Designing a minibinder against a Holliday junction resolvase from Eubacteriales

Target sequence: MGKASRDKGKRGERELAGKLREYGYDCRRGQQYAGTNGDADVVGLPGIHIECKRVERLDLYGAVQQAHSDSRPAEIPAVMHRRNNRNWLVTMELEDWMEIYREWEASQDEFARTYPDTQYTGGC

Starting binder sequence: DLLERLMELAESPENREEFAEIMRQYAPPDHLEDVVALFDERTDAIASGASARTRDRSRRRLERAIRLVLEKAEQRRRAQ

Predicted starting complex, target first:
């Protein structure tokens, strides 16, 4: 029971790290050391503390709480999770998502300055 | 309130040592490093005349980090 679950979790972390490498980030499992080099399950995504859950039944609020508790003060905690035969999902606190959204919205303002004939509402 | 005082200290780089000394009472060394870095980001944004958006972001990032540190310290105190 415990061994099979731990092995599936480790494969999930390797899978997620590999997926993130496809996006161009040098990610890998964070648990290679005795838990001393960061608490994140996957490391290498700048500014994000990743909790990786490869399970069929997820306690979502519990996982978010764990990500928060294990994160460093400058990091945004995110739960990255999937079930069998489904895509990876990312879940985070709304406040943290809005911080990311503000930066994305601001980049739209950069586009509008470059192409001023387009209509837009600034990064409000 | 302690959060308000800490945010006031982060208006000027000259308050760095006082800020760090207070935060040391609540944060382990690695978390202290993170929070002091955000203090510097905040005071740099103010001193450099960065945009309102950039200054506001630096304020939010620092405030969030302080809340996390204080919350974790409170949890440790209650678990005694």

All structures and outcomes described here were computed, and none was measured experimentally.

Round 1. D34E and L68Y replaced the binder's D34, which touched target P73 and salt-bridged to target R72, and L68, which rested against that proline. Relative to the starting design, the first running best, predicted binding deteriorated. E34 kept the salt bridge and Y68 hydrogen-bonded to the target S71 backbone, but binder K72 lost its own bond there. The tyrosine may have displaced a useful contact.

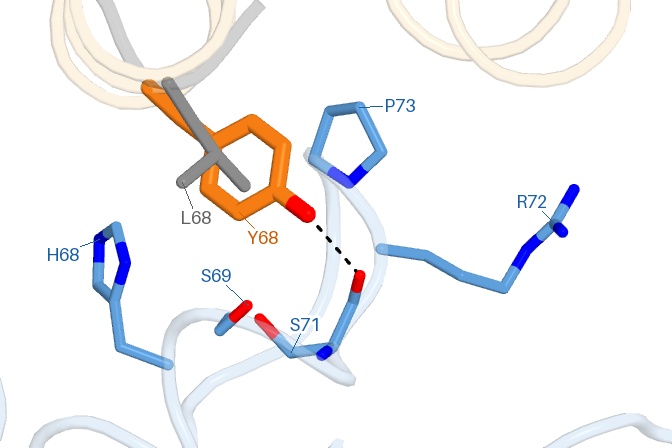
L68Y near target S71, R72 and P73, with the old side chain gray, the new one orange and target residues blue. Dashes in these pictures mark polar contacts in a single prediction; the text follows the consensus of the predictions, so the two can differ.

Round 2. R53V and K72E replaced an arginine paired with target E103 and a lysine bonded to the backbone of target S69 and S71. The pair was predicted to strongly disfavor complex formation. No reliable binding mode emerged, plausibly because valine cannot form a salt bridge and glutamate cannot donate side-chain hydrogen bonds.

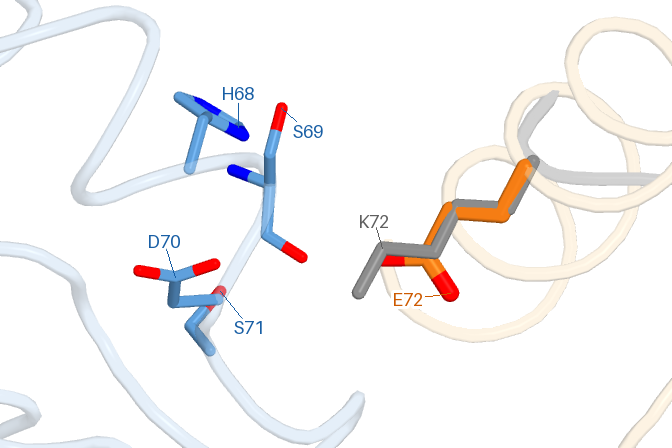
K72E overlaid on the earlier pose, near target S69 and S71.

Round 3. L38Q, R57Q, R61G and R67E came together. Binder L38 had touched target A74, R57 paired with target E103, R61 grazed target A74 and E99, and R67 had no consistent partner. Set against the running best, the variant was a much weaker predicted binder. Its placement was uncertain; removing three arginines probably reduced attraction to the target's acidic helix, and glycine can destabilize helices.

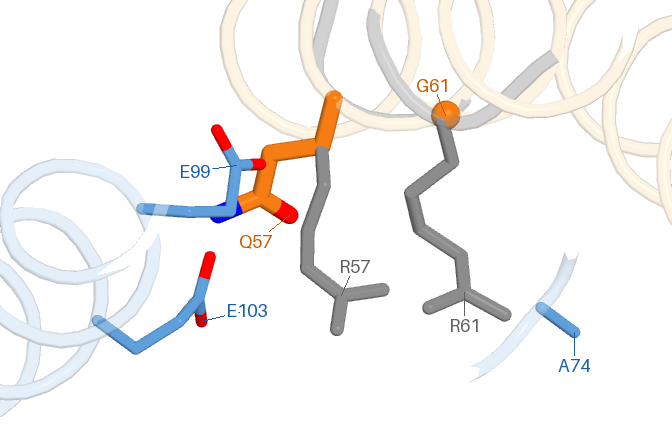
R57Q and R61G overlaid on the earlier pose, near target A74, E99 and E103.

Round 4. D34N, R64L, A65F and R67A altered the binder's salt bridges to target R72 (D34) and D96 (R64), a small contact with target P73 (A65), and the unengaged R67. Predicted binding deteriorated sharply. The model could not settle on a complex. Lost charge pairs or crowding by phenylalanine could each have been responsible.

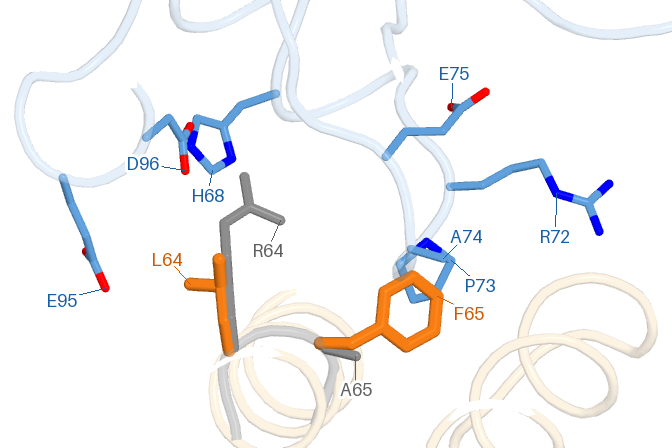
R64L and A65F overlaid on the earlier pose, near target P73, E75 and D96.

Round 5. H31D and K72H changed the binder's histidine against target P73 and its lysine at target S69 and S71. The substitutions were predicted to disfavor complex formation. D31 still touched the proline, while H72 traded the lysine's hydrogen bonds for one to the target H68 backbone. Binder D30 lost its salt bridge to target R72, perhaps disturbed by the new negative charge next door.

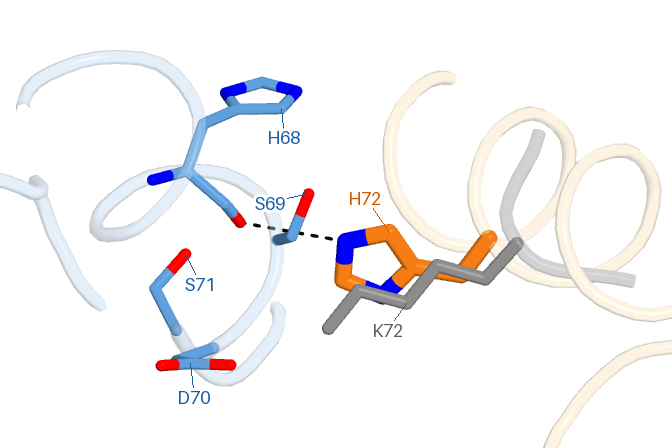
K72H near target H68, S69 and S71.

Round 6. R53E, R60F, R67T and K72I replaced the binder's partners for target E103 (R53), E99 (R60) and the S69 and S71 backbone (K72), plus the free R67. This variant was expected to bind far more weakly than the running best. No dependable pose was found. Stripping four positive charges and placing glutamate opposite glutamate probably suited this acidic surface poorly.

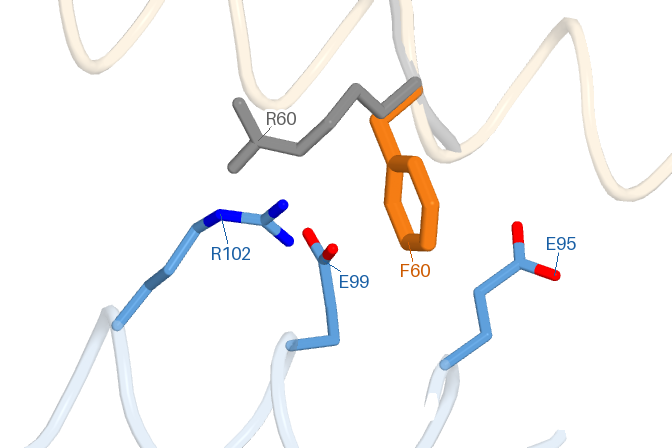
R60F overlaid on the earlier pose, near target E99 and R102.

Round 7. E33Q, A37V, L68H and K72Q changed two binder positions without steady contacts, the leucine on target P73, and the lysine bonded to target S69 and S71. Predicted binding improved, and all four were carried into the new running best. Binder H68 lay against target H68, R72 and P73 and bonded to the S71 backbone. Q72 kept the bond to target S69, and binder R67 gained a salt bridge to target E95. Histidine may have offered packing and hydrogen bonding with less bulk than tyrosine, although no substitution was tested alone.

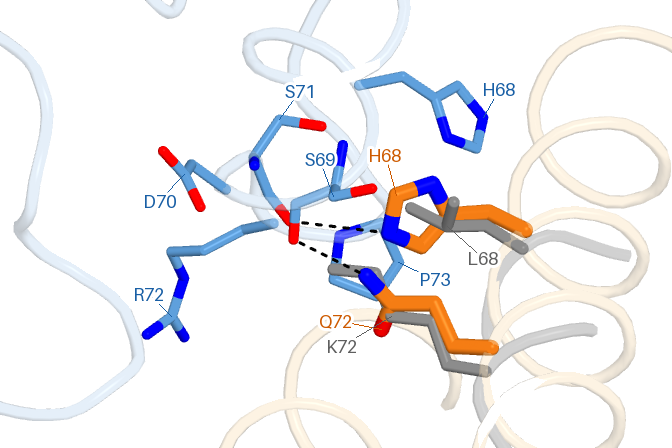
L68H and K72Q near target H68, S69, S71, R72 and P73.

Round 8. A65F, R67Y, E71N and Q72Y replaced binder residues that, respectively, touched target P73, paired with E95, brushed H68 and bonded to S69. The set was predicted to heavily disfavor complex formation. The binder had no convincing placement, possibly because three new aromatic rings crowded the interface while a salt bridge disappeared.

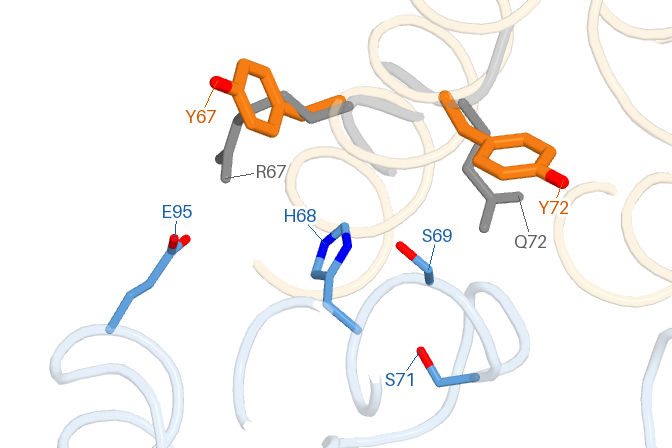
Q72Y and R67Y overlaid on the earlier pose, near target S69 and E95.

Round 9. H31A, R60W, H68R and V69L changed three binder residues surrounding target P73, along with R60, the partner of target E99. Beside the running best, this was a far weaker predicted binder. Its pose was unresolved. Reshaping the proline's pocket and losing a charge pair were both plausible causes.

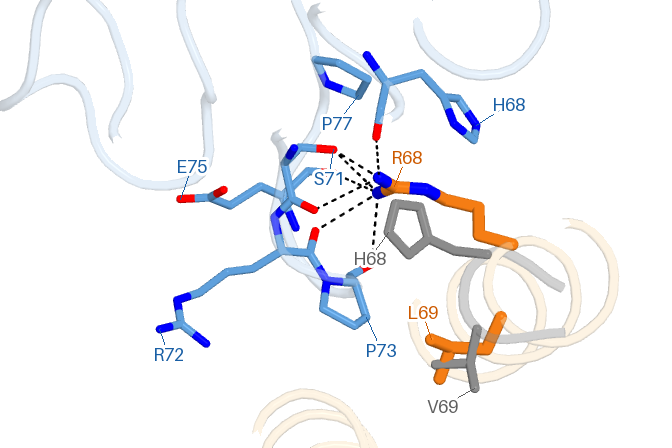
H68R and V69L near target S71, R72 and P73.

Round 10. A65L and R67E replaced the binder's alanine against target P73 and its arginine paired with target E95. Modelled binding deteriorated greatly. No trustworthy complex formed; leucine may have been too large, and the new glutamate would be expected to repel target E95.

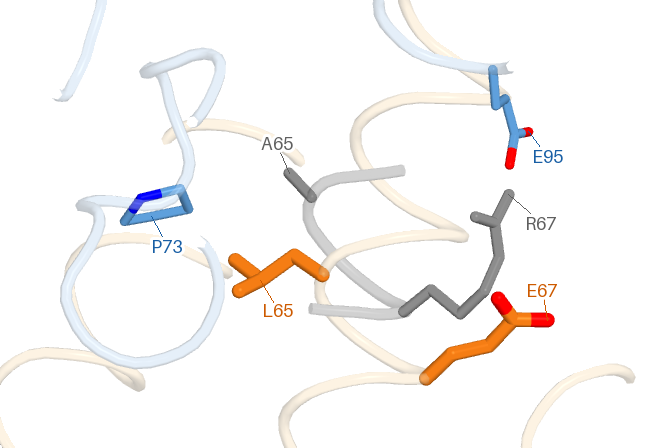
A65L and R67E near target P73 and E95.

Round 11. D34N, L38M, R61M and E71K altered the binder's salt bridge to target R72 (D34), its contact with target A74 (L38), and light contacts with target E99 (R61) and H68 (E71). Together they were predicted to strongly disfavor complex formation. M38 still touched target A74, M61 met E99, N34 bonded to the A74 backbone, and K71 paired with target E93. However, the salt bridges from binder positions 34 and 67 vanished, as did D30's backbone bond to target R72. Those losses apparently outweighed the gains.

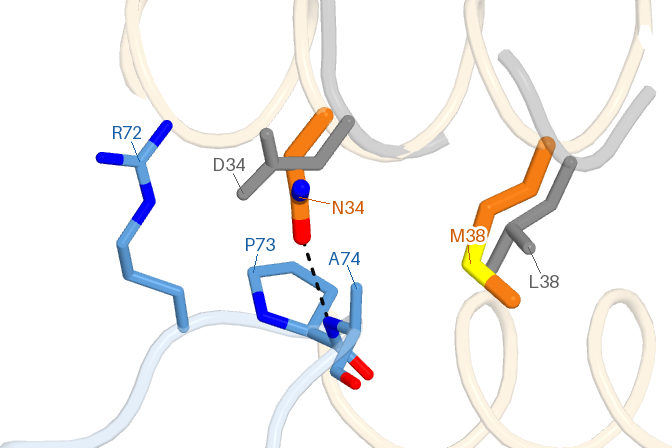
D34N and L38M near target R72, P73 and A74.

Round 12. D30E and R64E changed the binder's D30, which gripped target R72, and R64, which paired with target D96 and bonded to the E75 backbone. The variant was computed to bind much more weakly than the running best. No clear pose emerged. Charge reversal opposite target D96 seemed the likelier cause, though the longer E30 may have contributed.

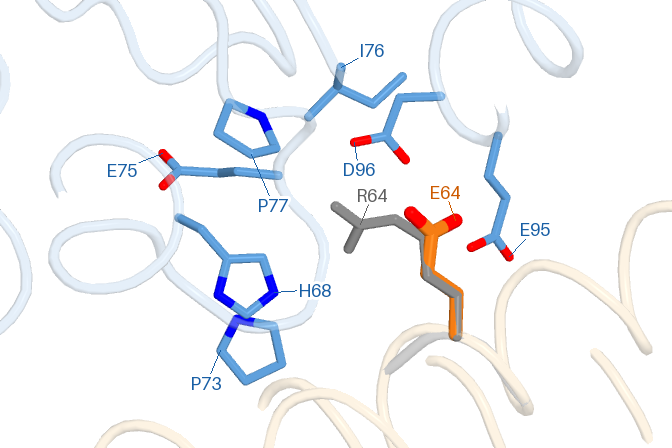
R64E overlaid on the earlier pose, near target E75 and D96.

Round 13. M23L and R61L replaced a binder methionine with no regular target contact and the arginine that only skimmed target A74 and E99. Predicted binding improved, and both entered the running best. L23 remained unengaged, while L61 settled against target E99. Binder R64 added a bond to the target P73 backbone, and binder H68 now also packed against target S71. Leucine may have seated the helix more snugly, but methionine also reached E99 in round 11, so that contact alone guaranteed nothing, and M23L may have helped indirectly.

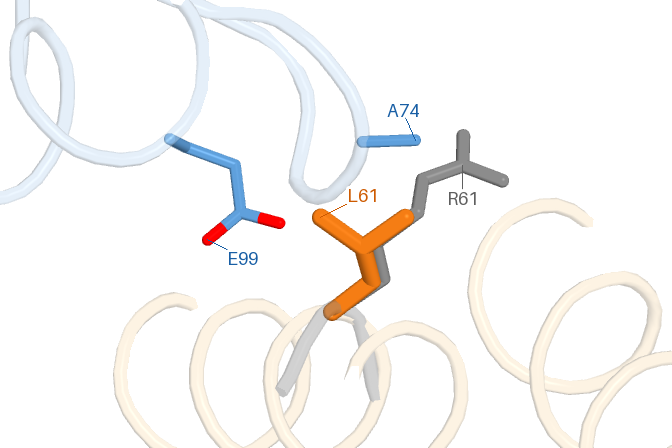
R61L near target A74 and E99.

Round 14. R53M, R64H, E71K and Q72H replaced the binder's partners for target E103, D96, H68 (a faint contact) and S69, respectively. The combination was predicted to disfavor complex formation severely. H64 bonded to target E75 and E99, and K71 paired with target E93 and E95. Yet the salt bridges from binder positions 53, 60 and 64 disappeared, along with position 72's hydrogen bond. The new pairs probably could not replace these anchors.

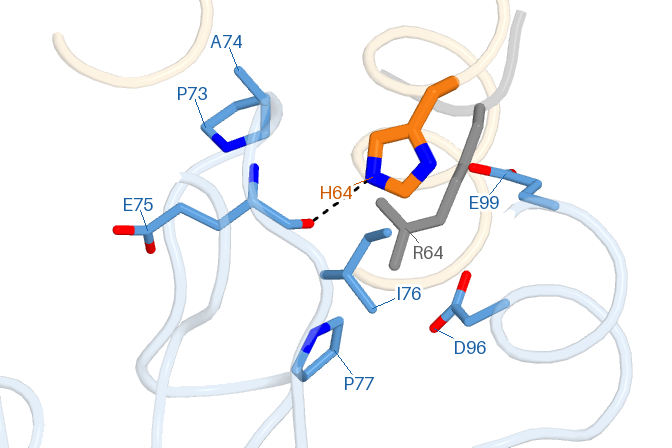
R64H near target E75, I76, D96 and E99.

Round 15. D34L and R57Y removed the binder's salt-bridge partners for target R72 and E103. Against the running best, the variant was a far weaker predicted binder. It could not be placed reliably, suggesting that uncharged bulk was a poor replacement for charge pairing at one or both sites.

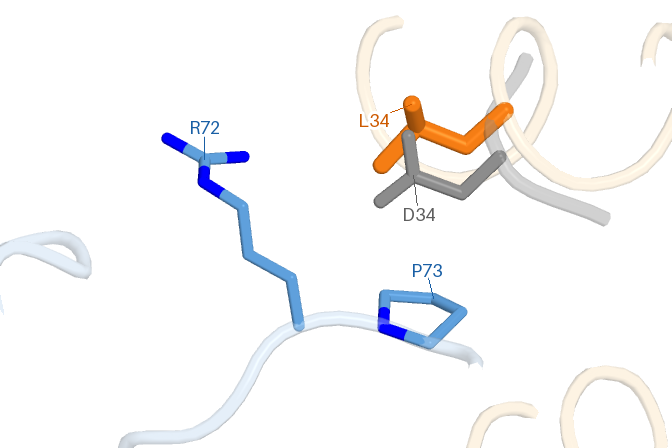
D34L near target R72 and P73.

Round 16. R60T and R64N shortened the binder arginines paired with target E99 and D96. Predicted binding deteriorated steeply. Both new residues made only glancing contact, and binder L61 no longer packed against target E99. Binder H68 rearranged its hydrogen bonds, but polar groups without arginine's reach and charge seemed insufficient.

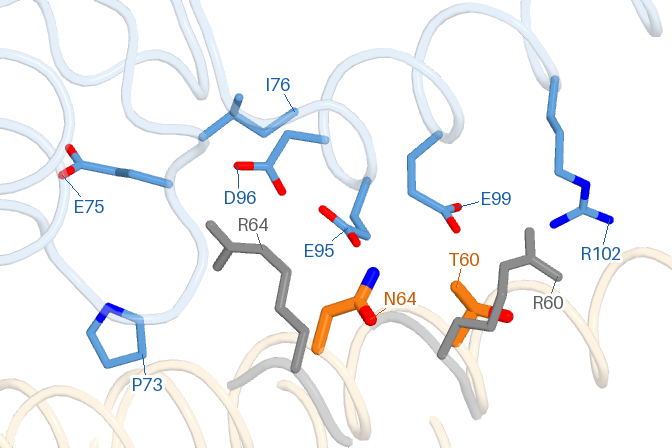
R64N and R60T near target D96, E99 and R102.

Round 17. A65I and V69T changed two binder residues nestled against target P73. They were predicted to greatly disfavor complex formation. No credible pose remained; isoleucine may have crowded the proline, while threonine put a hydroxyl into a nonpolar contact.

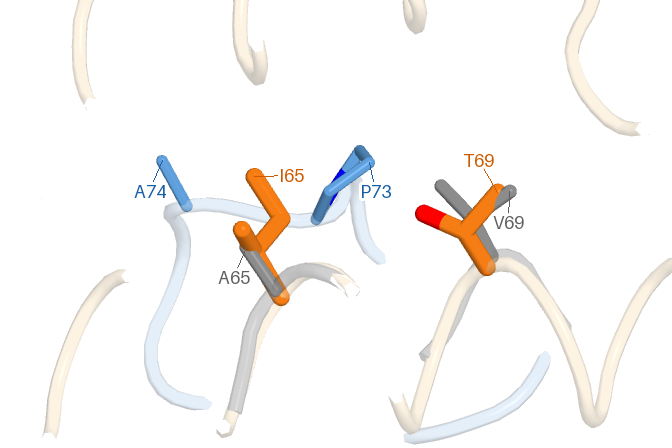
A65I and V69T overlaid on the earlier pose, near target P73 and A74.

The best design overall came from round 13 and carried M23L, E33Q, A37V, R61L, L68H and K72Q. Its modelled interface was confident, and its predicted binding was far better than the starting design's.

Final binder sequence: DLLERLMELAESPENREEFAEILRQYAPPDHLQDVVVLFDERTDAIASGASARTRDRSRRLLERAIRHVLEQAEQRRRAQ

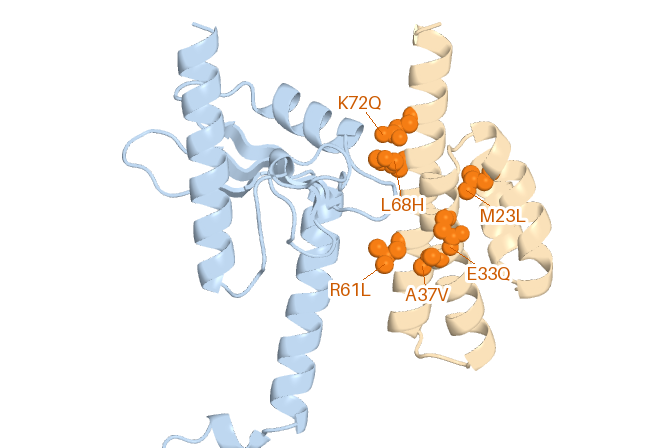
The whole final complex, with the target pale blue, the binder pale orange and side chains that differ from the start as orange spheres.

For this target, the predictions favored a close-fitting pocket around target P73, built from binder H31, V35, A65, H68 and V69, with aspartates at binder positions 30 and 34 holding target R72. They favored arginines along one binder helix: R53 and R57 for target E103, R60 for E99, R64 for D96 and R67 for E95. Compact leucine suited binder position 61, while binder H68 and Q72 supplied hydrogen bonds to the backbone of target S71 and S69.

The predictions argued against enlarging binder A65, neutralizing D34, or replacing those five arginines with neutral or acidic residues, even when new contacts appeared elsewhere. Because substitutions always came in groups, these preferences remain inferences about individual positions.